Side-chain changes in a minibinder against a GNAT family acetyltransferase

The surface covered by the binder lay on a GNAT family acetyltransferase from Shouchella. It combined a loop rich in lysine and arginine, a helix bearing several aromatic side chains, and glutamines from a neighbouring strand and another helix. The binder was a helical protein of 66 residues.

Target sequence: MTYWTKVATSEQEHSDCASVRHHVFIEEQGVSPSIERDQHDESATHIIMYDEKTPIGTGRVRLLAHNEAKIERVCVVKEKRRSGAGKQLMTALEEASARMGAKAAKLNAQTHASYFYEKLGYTVTSPEFIDAGIPHVTMSKPLTSKSGLIAD

Starting binder sequence: MTKEEIKKYRIYEFFKLLMEKGLLDDELSAKDARPIVLKLFDENPGLSFEELLEIFIERWKEYKSR

The two are predicted to dock like this:
């Protein structure tokens, strides 16, 4: 099966993003509906991932100061979490970030799960902090140093 | 290191092991597993990672069958 991604631009594509988040964060993970959506949803760039015509994954990115992009709300439906869907989604979010002019991607990760992002090239850039009772760190990845081996 | 810092480091290393073995595929599966792992470490403070892994696999299988 081949999954594909795009920037959500239509009302239906935005609804698909919201539907995936509802299924994963609210129904599966038990996040309160009142806090799952927030003020950043309106201004963020949203990526939708499909299996054919079925929405299976999403994430959002927003520009911060200093040419950084914040990646948030990343999820894949439970049935599709194997086979590299999460990595493909992160790649699409990073590519969208670079197209928006970002030089680095930034995310907050649960500390115990930070190894997933280390394998994708992220490094820890903050002290640990508590969010919703769970320890987190901020992690960052440069978007313009694809090889990392080539100096000026 | 304090006793709490050692336990926290061991929990991080155990999650890394779970991910390396392909038992956890993303941050959300790690989030689901966290209460199971915390309880496992609380109940079994003297077990090796191999012993903890055997128990985790049974509990994780049970969790996923719900």
């Amino acid at each position: 099966m081949t999954y594909w991604t795009k920037v959500a631009t239509s009302e239906q594509e935005h609804s698909d993003c919201a539907s995936v988040r509802h299924h994963v964060f609210i129904e599966e993970q038990g996040v309160s509906p009142s806090i799952e959506r927030d003020q950043h949803d309106e201004s963020a760039t949203h990526i939708i991932m499909y299996d054919e015509k079925t929405p299976i994954g999403t994430g959002r990115v927003r520009l911060l100061a200093h040419n950084e992009a914040k990646i948030e709300r990343v999820c894949v439906v439970k049935e599709k979490r194997r086979s590299g869907a999460g990595k493909q989604l992160m790649t699409a979010l990073e590519e969208a970030s670079a197209r928006m002019g970002a030089k680095a991607a930034k995310l907050n990760a649960q500390t115990h799960a930070s190894y997933f992002y280390e394998k994708l090239g992220y490094t820890v850039t903050s002290p640990e902090f508590i969010d919703a009772g769970i320890p987190h760190v901020t992690m960052s990845k440069p978007l313009t140093s694809k090889s990392g081996l080539i100096a000026d | 290191m304090t006793k709490e810092e050692i336990k926290k480091y061991r929990i991080y290393e155990f999650f890394k092991l779970l991910m390396e073995k392909g038992l956890l595929d993303d941050e959300l599966s790690a989030k689901d597993a966290r209460p199971i792992v915390l309880k496992l470490f609380d109940e079994n403070p003297g077990l090796s990672f191999e012993e903890l892994l055997e128990i985790f696999i049974e509990r994780w299988k049970e969790y996923k069958s719900r």

All interfaces were predicted structures, and all changes in binding were computed from them rather than measured. Each mutant was made from, and compared with, the best design so far, called the reference.

The first mutant carried phenylalanine in place of Met19 and glutamate in place of Lys64, which made predicted binding much stronger. In the binder's first helix, Phe19 met the same target residues as methionine had (Ala113, Tyr115 and Phe116), and its ring may have suited those aromatic neighbours better. In the third helix, Lys64 had only grazed the target's Lys78, whereas Glu64 formed a salt bridge with its Arg82. Neither mutation could be credited separately, and both passed into the reference.

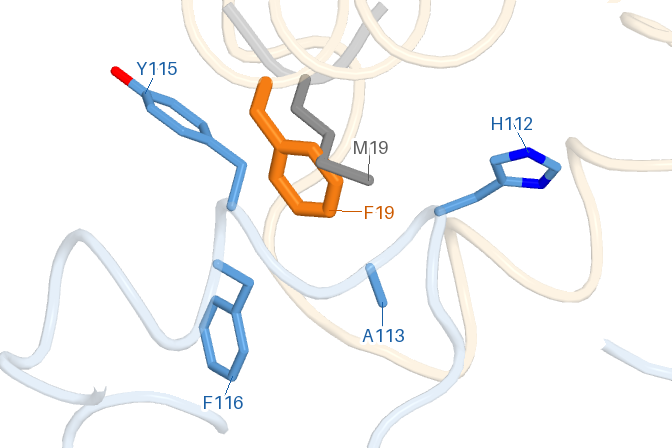
Phenylalanine (orange) in place of Met19 (gray), with the target's His112, Ala113, Tyr115 and Phe116 in blue. Throughout, dashed lines are the polar contacts of just the one model drawn; some don't hold up in repeat predictions, and the text doesn't count them.

For binding the target, asparagine in place of Phe15 was predicted to be highly detrimental. The ring, on the first helix, had rested against the target's His112. Asparagine hydrogen-bonded to that residue's backbone instead, apparently a poor exchange for broad aromatic contact, and phenylalanine was kept.

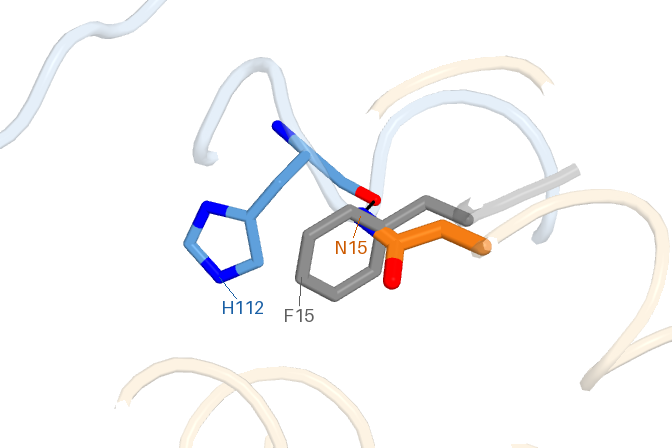
Asparagine in place of Phe15, beside the target's His112.

The model estimated that glutamine in place of Tyr12, with leucine in place of Asp26, diminished binding. Tyr12 had lain lightly on the target, while Gln12 hydrogen-bonded to its Ser114 and Thr111 backbone. In the binder's loop, Leu26 kept contact with target Phe116 and added Val76 and Gly86. Losses elsewhere, including a hydrogen bond from binder Asp25 to the target's Ser83 backbone, may have outweighed these gains. The pair was dropped.

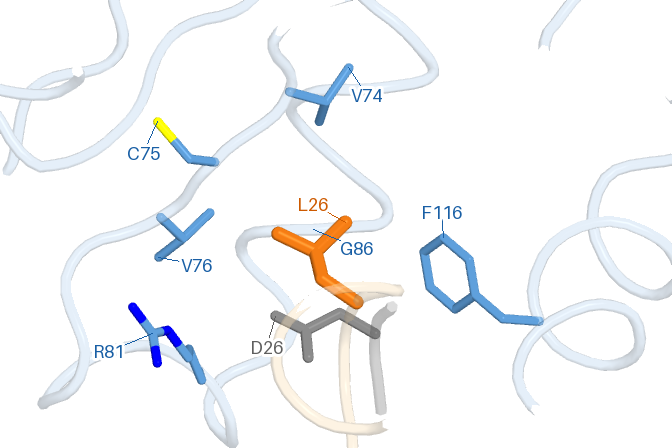
Leucine in place of Asp26, among the target's Val76, Arg81, Gly86 and Phe116.

Relative to the reference, a mutant with valine in place of Phe19 and phenylalanine in place of Asp32 was expected to bind much worse. The short valine reached only Tyr115 of the ring's target partners. In the second helix, Phe32 lay against the target's Glu28, Gln29 and Arg81, but could not reproduce aspartate's hydrogen bond to Gln29 or salt bridge to Arg81. Either loss could have mattered, and the reference stood.

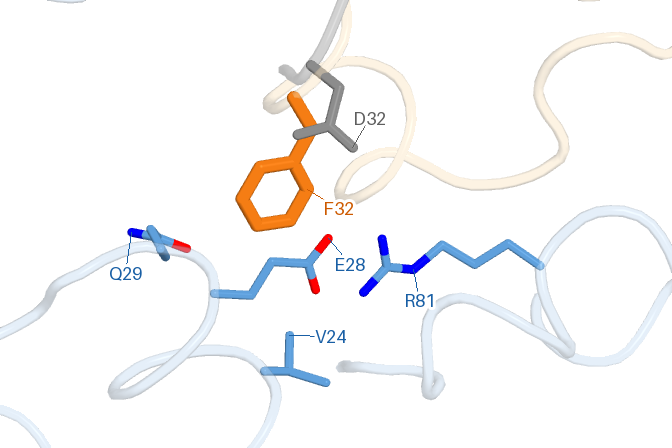
Phenylalanine in place of Asp32, near the target's Val24, Glu28, Gln29 and Arg81.

With histidine in place of Lys31, recognition of the target was predicted to improve. Both side chains packed from the second helix against the target's Gln29 and Gln110, but histidine moved the hydrogen bond from Gln29 to Gln110 and gave up contact with Ile134. A compact polar ring that could both lie against Gln110 and bond to it seemed to suit the site. His31 joined the reference.

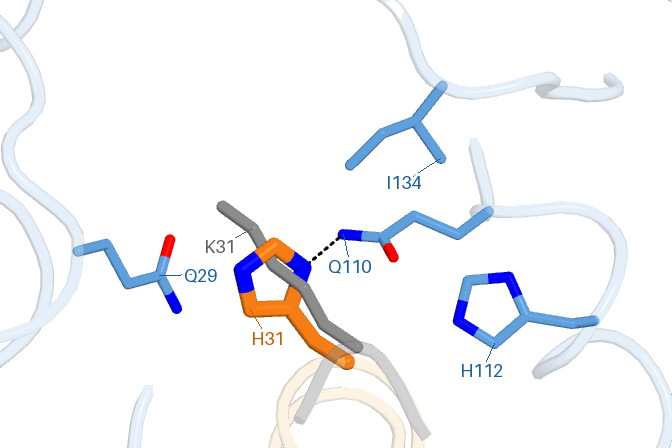
Histidine in place of Lys31, with the target's Gln29, Gln110 and Ile134.

Glutamine in place of Glu27 made modelled binding weaker. Like the glutamate, this second-helix side chain touched the target's Gln110, Ala113 and Tyr117 and hydrogen-bonded to Tyr117 and the Gln110 backbone. These contacts therefore did not explain the result, although the negative charge may have mattered. Glutamate stayed.

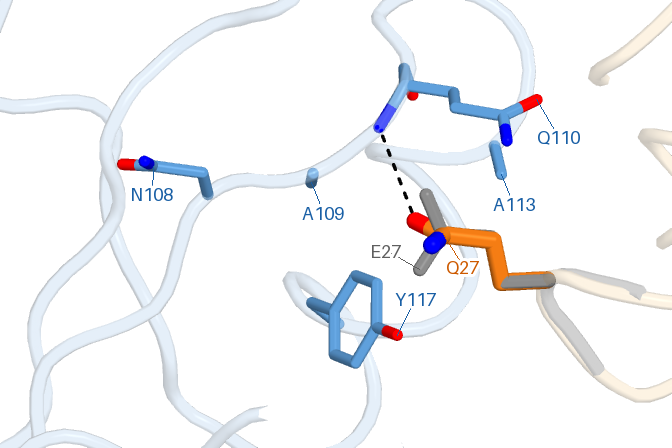
Glutamine in place of Glu27, with the target's Gln110, Ala113 and Tyr117.

As far as computed binding went, leucine in place of His31 with histidine in place of Arg34 was very detrimental. Leucine preserved the packing against the target's Gln29 and Gln110 but could offer no side-chain hydrogen bond. A turn further along the helix, His34 reached the target's His112 but not Ile134, both of which the longer arginine had touched. Neither mutation was kept.

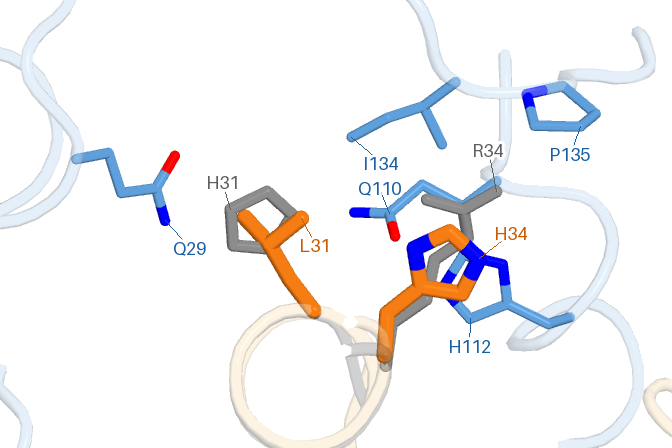
Leucine in place of His31 and histidine in place of Arg34, near the target's Gln29, Gln110, His112 and Ile134.

By the model's estimate, glutamate in place of Leu23 and asparagine in place of Arg34 together reduced binding. In the loop, Glu23 kept a backbone hydrogen bond to the target's Arg82 and added a salt bridge to it. Asn34, however, lost contact with target Ile134, as His34 had, which may have cost more than the bridge supplied. The reference was unchanged.

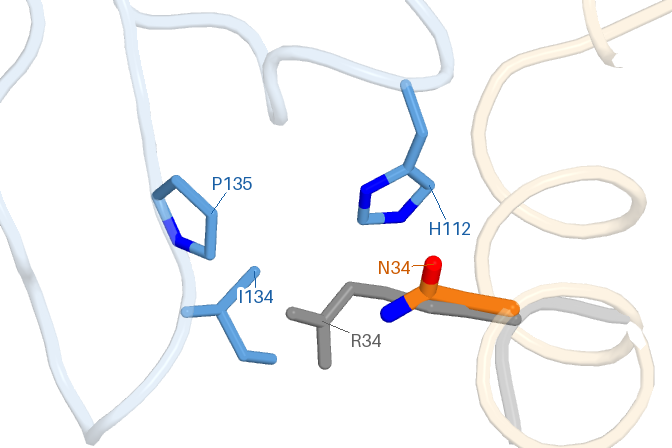
Asparagine in place of Arg34, beside the target's His112, Ile134 and Pro135.

Compared with the reference, the mutant with glutamate in place of His31 was predicted to bind far worse and was discarded. Glutamate hydrogen-bonded to both Gln29 and Gln110 of the target but lost the ring's packing against them. Hydrogen bonding alone, at least from an acidic group, appeared insufficient here.

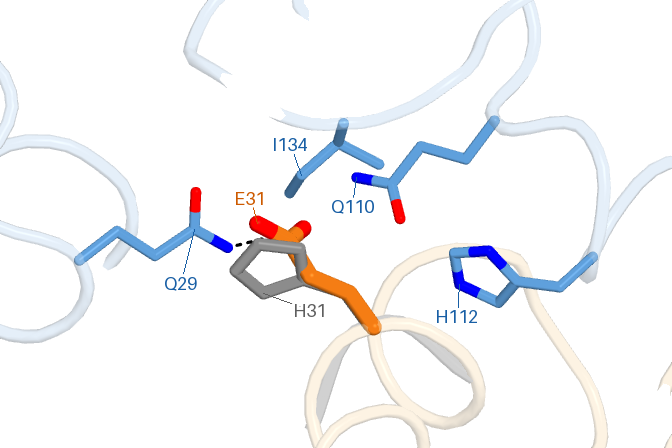
Glutamate in place of His31, with the target's Gln29 and Gln110.

If phenylalanine stood in place of His31, recognition was expected to deteriorate. The new ring packed against the target's Gln29, Gln110 and Ile134 but had no polar atom to bond to Gln110. Histidine was retained, its advantage probably lying in doing both jobs.

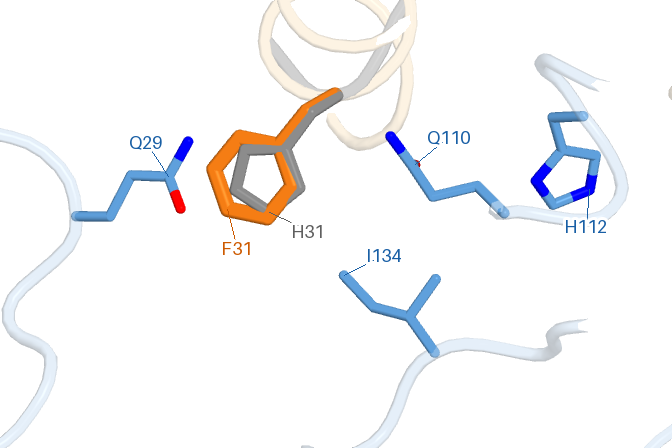
Phenylalanine in place of His31, with the target's Gln29, Gln110 and Ile134.

Alanine in place of Glu27 weakened predicted binding. Its methyl group still touched the target's Tyr117, but glutamate's hydrogen bonds and its packing against Gln110 and Ala113 were gone. Alanine was presumably too short and nonpolar for the site, and it was not adopted.

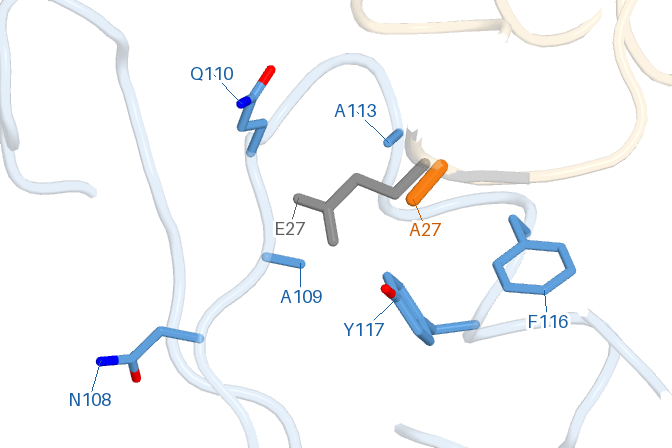
Alanine in place of Glu27, with the target's Gln110, Ala113 and Tyr117.

In terms of modelled binding, isoleucine in place of Lys16 with tyrosine in place of Leu28 was detrimental. Ile16, on the first helix, touched the target's Tyr115 as lysine had. On the second, Leu28 had fitted against target Val24, Cys75 and Arg81; tyrosine traded Val24 for Phe25 and Val74 and hydrogen-bonded to the Val74 backbone. The contacts gave no clear reason for the decline, and both mutations were left behind.

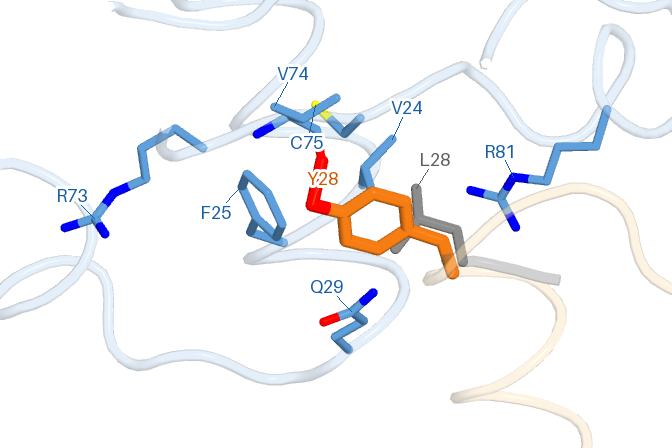
Tyrosine in place of Leu28, among the target's Val24, Phe25, Val74, Cys75 and Arg81.

The model indicated that valine in place of Lys8, with glutamate in place of Asp32, lessened binding. Lys8 had formed a salt bridge from the first helix to the target's Glu128, whereas valine found no lasting partner. Glu32 bridged to target Lys78 as well as Arg81, but remained near the like charge of Glu28. The new ion pair may not have repaid the lost one, and the reference stood.

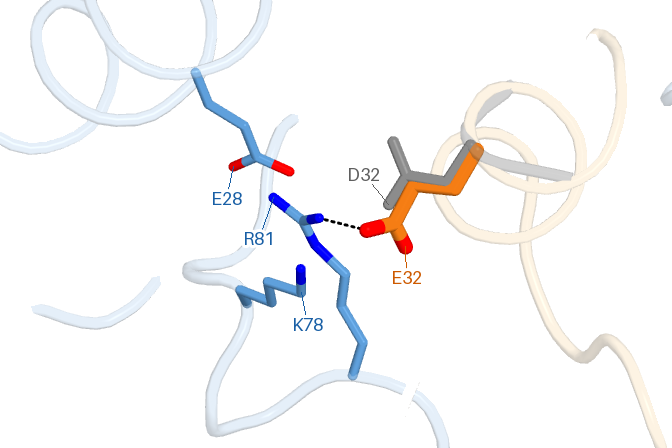
Glutamate in place of Asp32, near the target's Glu28, Lys78 and Arg81.

Against the reference, a mutant with aspartate in place of Tyr12 and phenylalanine in place of Glu20 was computed to bind much worse. In this reference Tyr12 hydrogen-bonded to the target's Glu118; aspartate bonded to His112 instead, and binder Arg34 lost its packing on that histidine. Phe20 did not maintain glutamate's contact with target Tyr115. The first helix thus seemed less well seated, and the pair was rejected.

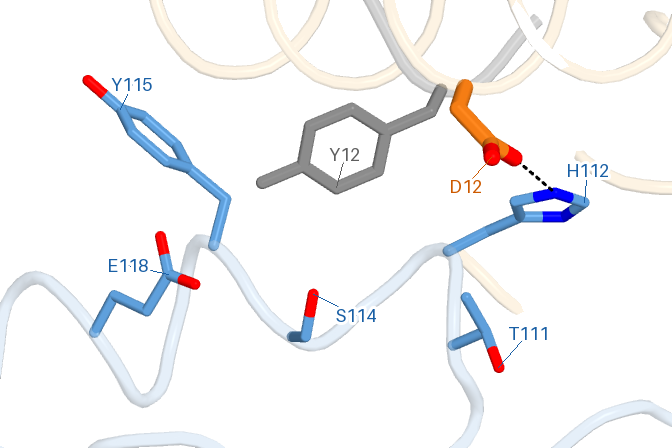
Aspartate in place of Tyr12, with the target's Thr111, His112 and Glu118.

With valine in place of His31, recognition was predicted to deteriorate sharply. The small branched side chain still touched the target's Gln110, but neither bonded to it nor reached Gln29. This again suggested a need for both packing and polarity, and histidine remained.

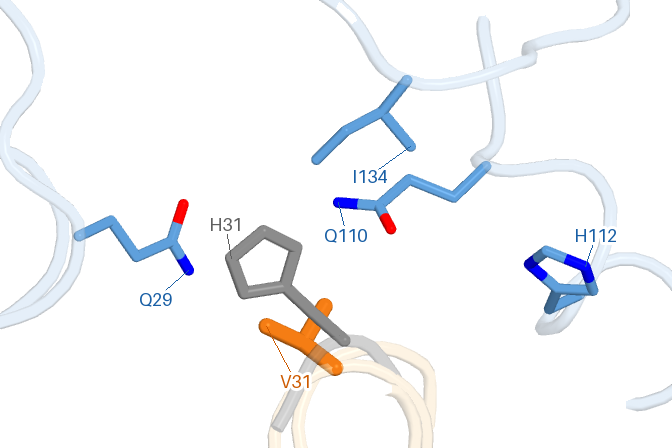
Valine in place of His31, with the target's Gln29 and Gln110.

Tryptophan in place of Lys16 and proline in place of Leu28 made computed binding weaker. Despite its size, tryptophan met only the target's Tyr115, as lysine had. Proline kept contact with target Arg81 but lost Val24 and Cys75, probably leaving that nonpolar patch poorly covered. Neither was carried forward.

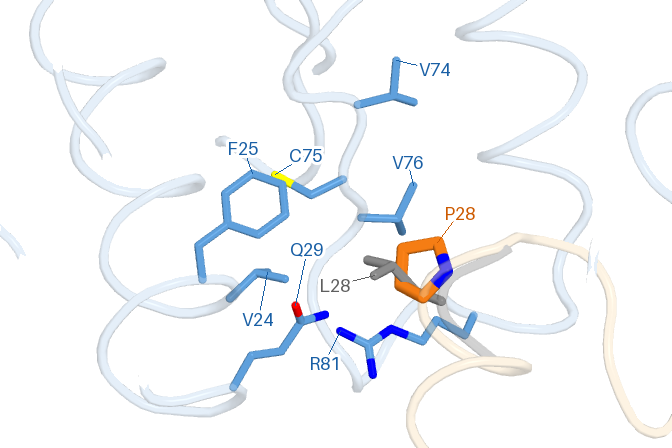
Proline in place of Leu28, among the target's Val24, Cys75 and Arg81.

Where predicted binding was concerned, tryptophan in place of both Phe19 and Arg34 was strongly detrimental. Trp19 retained the phenylalanine's contacts and added a hydrogen bond to the target's His112 backbone. Trp34 stayed against His112 but exchanged target Ile134 for Pro135. The bulky rings or the loss of arginine may have been responsible, though the contacts did not settle the matter. The reference was kept.

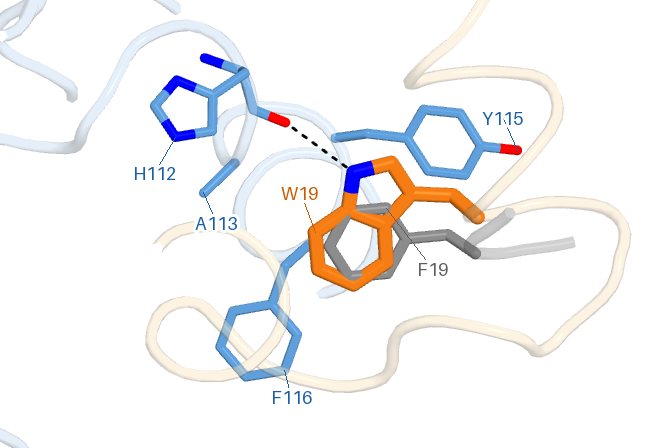
Tryptophan in place of Phe19, with the target's His112, Ala113, Tyr115 and Phe116.

The model estimated that arginine in place of Glu27, with tyrosine in place of Leu28, greatly diminished binding. Arginine abandoned the target's Gln110, Ala113 and Tyr117 for Val74, while tyrosine lost Val24 and bonded to the backbone of Val74 and Val76. Binder Asp25 also lost its hydrogen bonds to the backbone of target Arg82, Ser83 and Gly84. The disturbance apparently spread into the binder's loop, and the mutant was set aside.

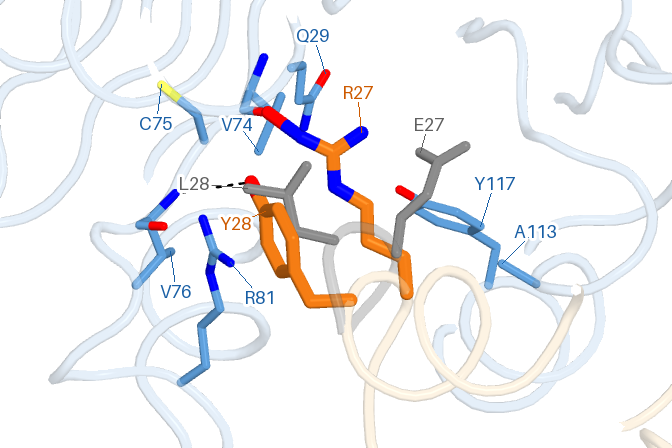
Arginine in place of Glu27 and tyrosine in place of Leu28, near the target's Val74, Val76, Arg81 and Tyr117.

Relative to the reference, a mutant with arginine in place of Lys16 and glutamine in place of Asp26 was predicted to bind better. Arg16 preserved the contact with the target's Tyr115. Asp26 had touched only target Phe116, whereas the longer, neutral glutamine also reached Val76, Arg81 and Gly86. Binder Tyr12 left target Glu118 to bond with Glu128 and pack against Thr111 and His112, while the binder's loop lost hydrogen bonds to target Arg82. Fuller packing by Gln26 was a plausible cause, but the mutations were not tested apart. Both were kept.

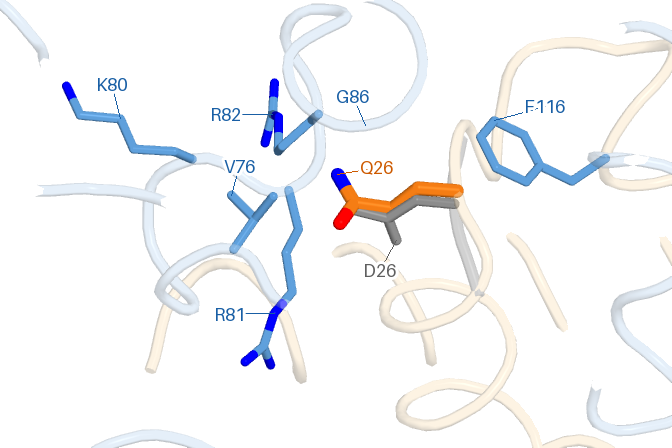
Glutamine in place of Asp26, among the target's Val76, Arg81, Gly86 and Phe116.

This mutant was the best design overall. It differed from the start by Arg16, Phe19, Gln26, His31 and Glu64, had a confidently modelled interface, and was predicted to bind far better than the starting binder.

Final binder sequence: MTKEEIKKYRIYEFFRLLFEKGLLDQELSAHDARPIVLKLFDENPGLSFEELLEIFIERWKEYESR

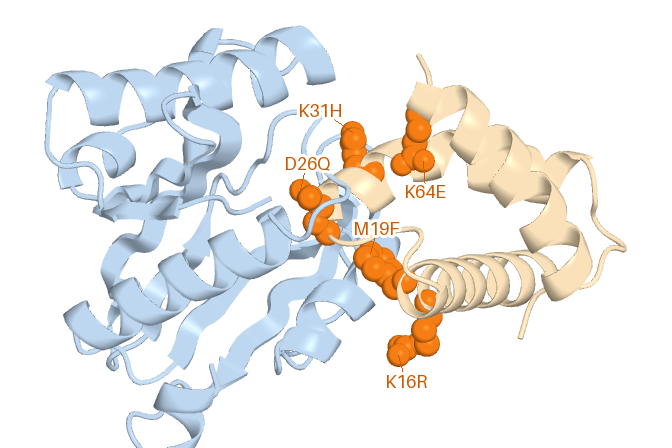
The final complex, with the target pale blue, the binder pale orange and the side chains that differ from the start as orange spheres.

The predictions favored a binder whose first helix laid aromatic rings on the target, Phe15 against His112 and Phe19 against Ala113, Tyr115 and Phe116. In the second helix they favored glutamate at position 27, bonded to the target's Tyr117 and Gln110 backbone, and histidine at 31, combining packing with a hydrogen bond to Gln110. Single mutations supported the choices at 15, 27 and 31. Paired mutations gave less direct support to Phe19, to arginine at 16, to glutamine at 26, and to glutamate at 64 opposite the target's Arg82. They likewise argued for keeping a medium-sized hydrophobic residue, leucine, at 28, the long arginine at 34, tyrosine at 12, and the salt bridges of binder Lys8 and Asp32.

The predictions disfavored a small polar residue at 15, loss of the acid at 27, and side chains at 31 that offered only packing or only hydrogen bonds. They also gave little reason to add bulk or hydrogen bonds for their own sake, since mutants that gained these while giving up existing contacts often fared worse.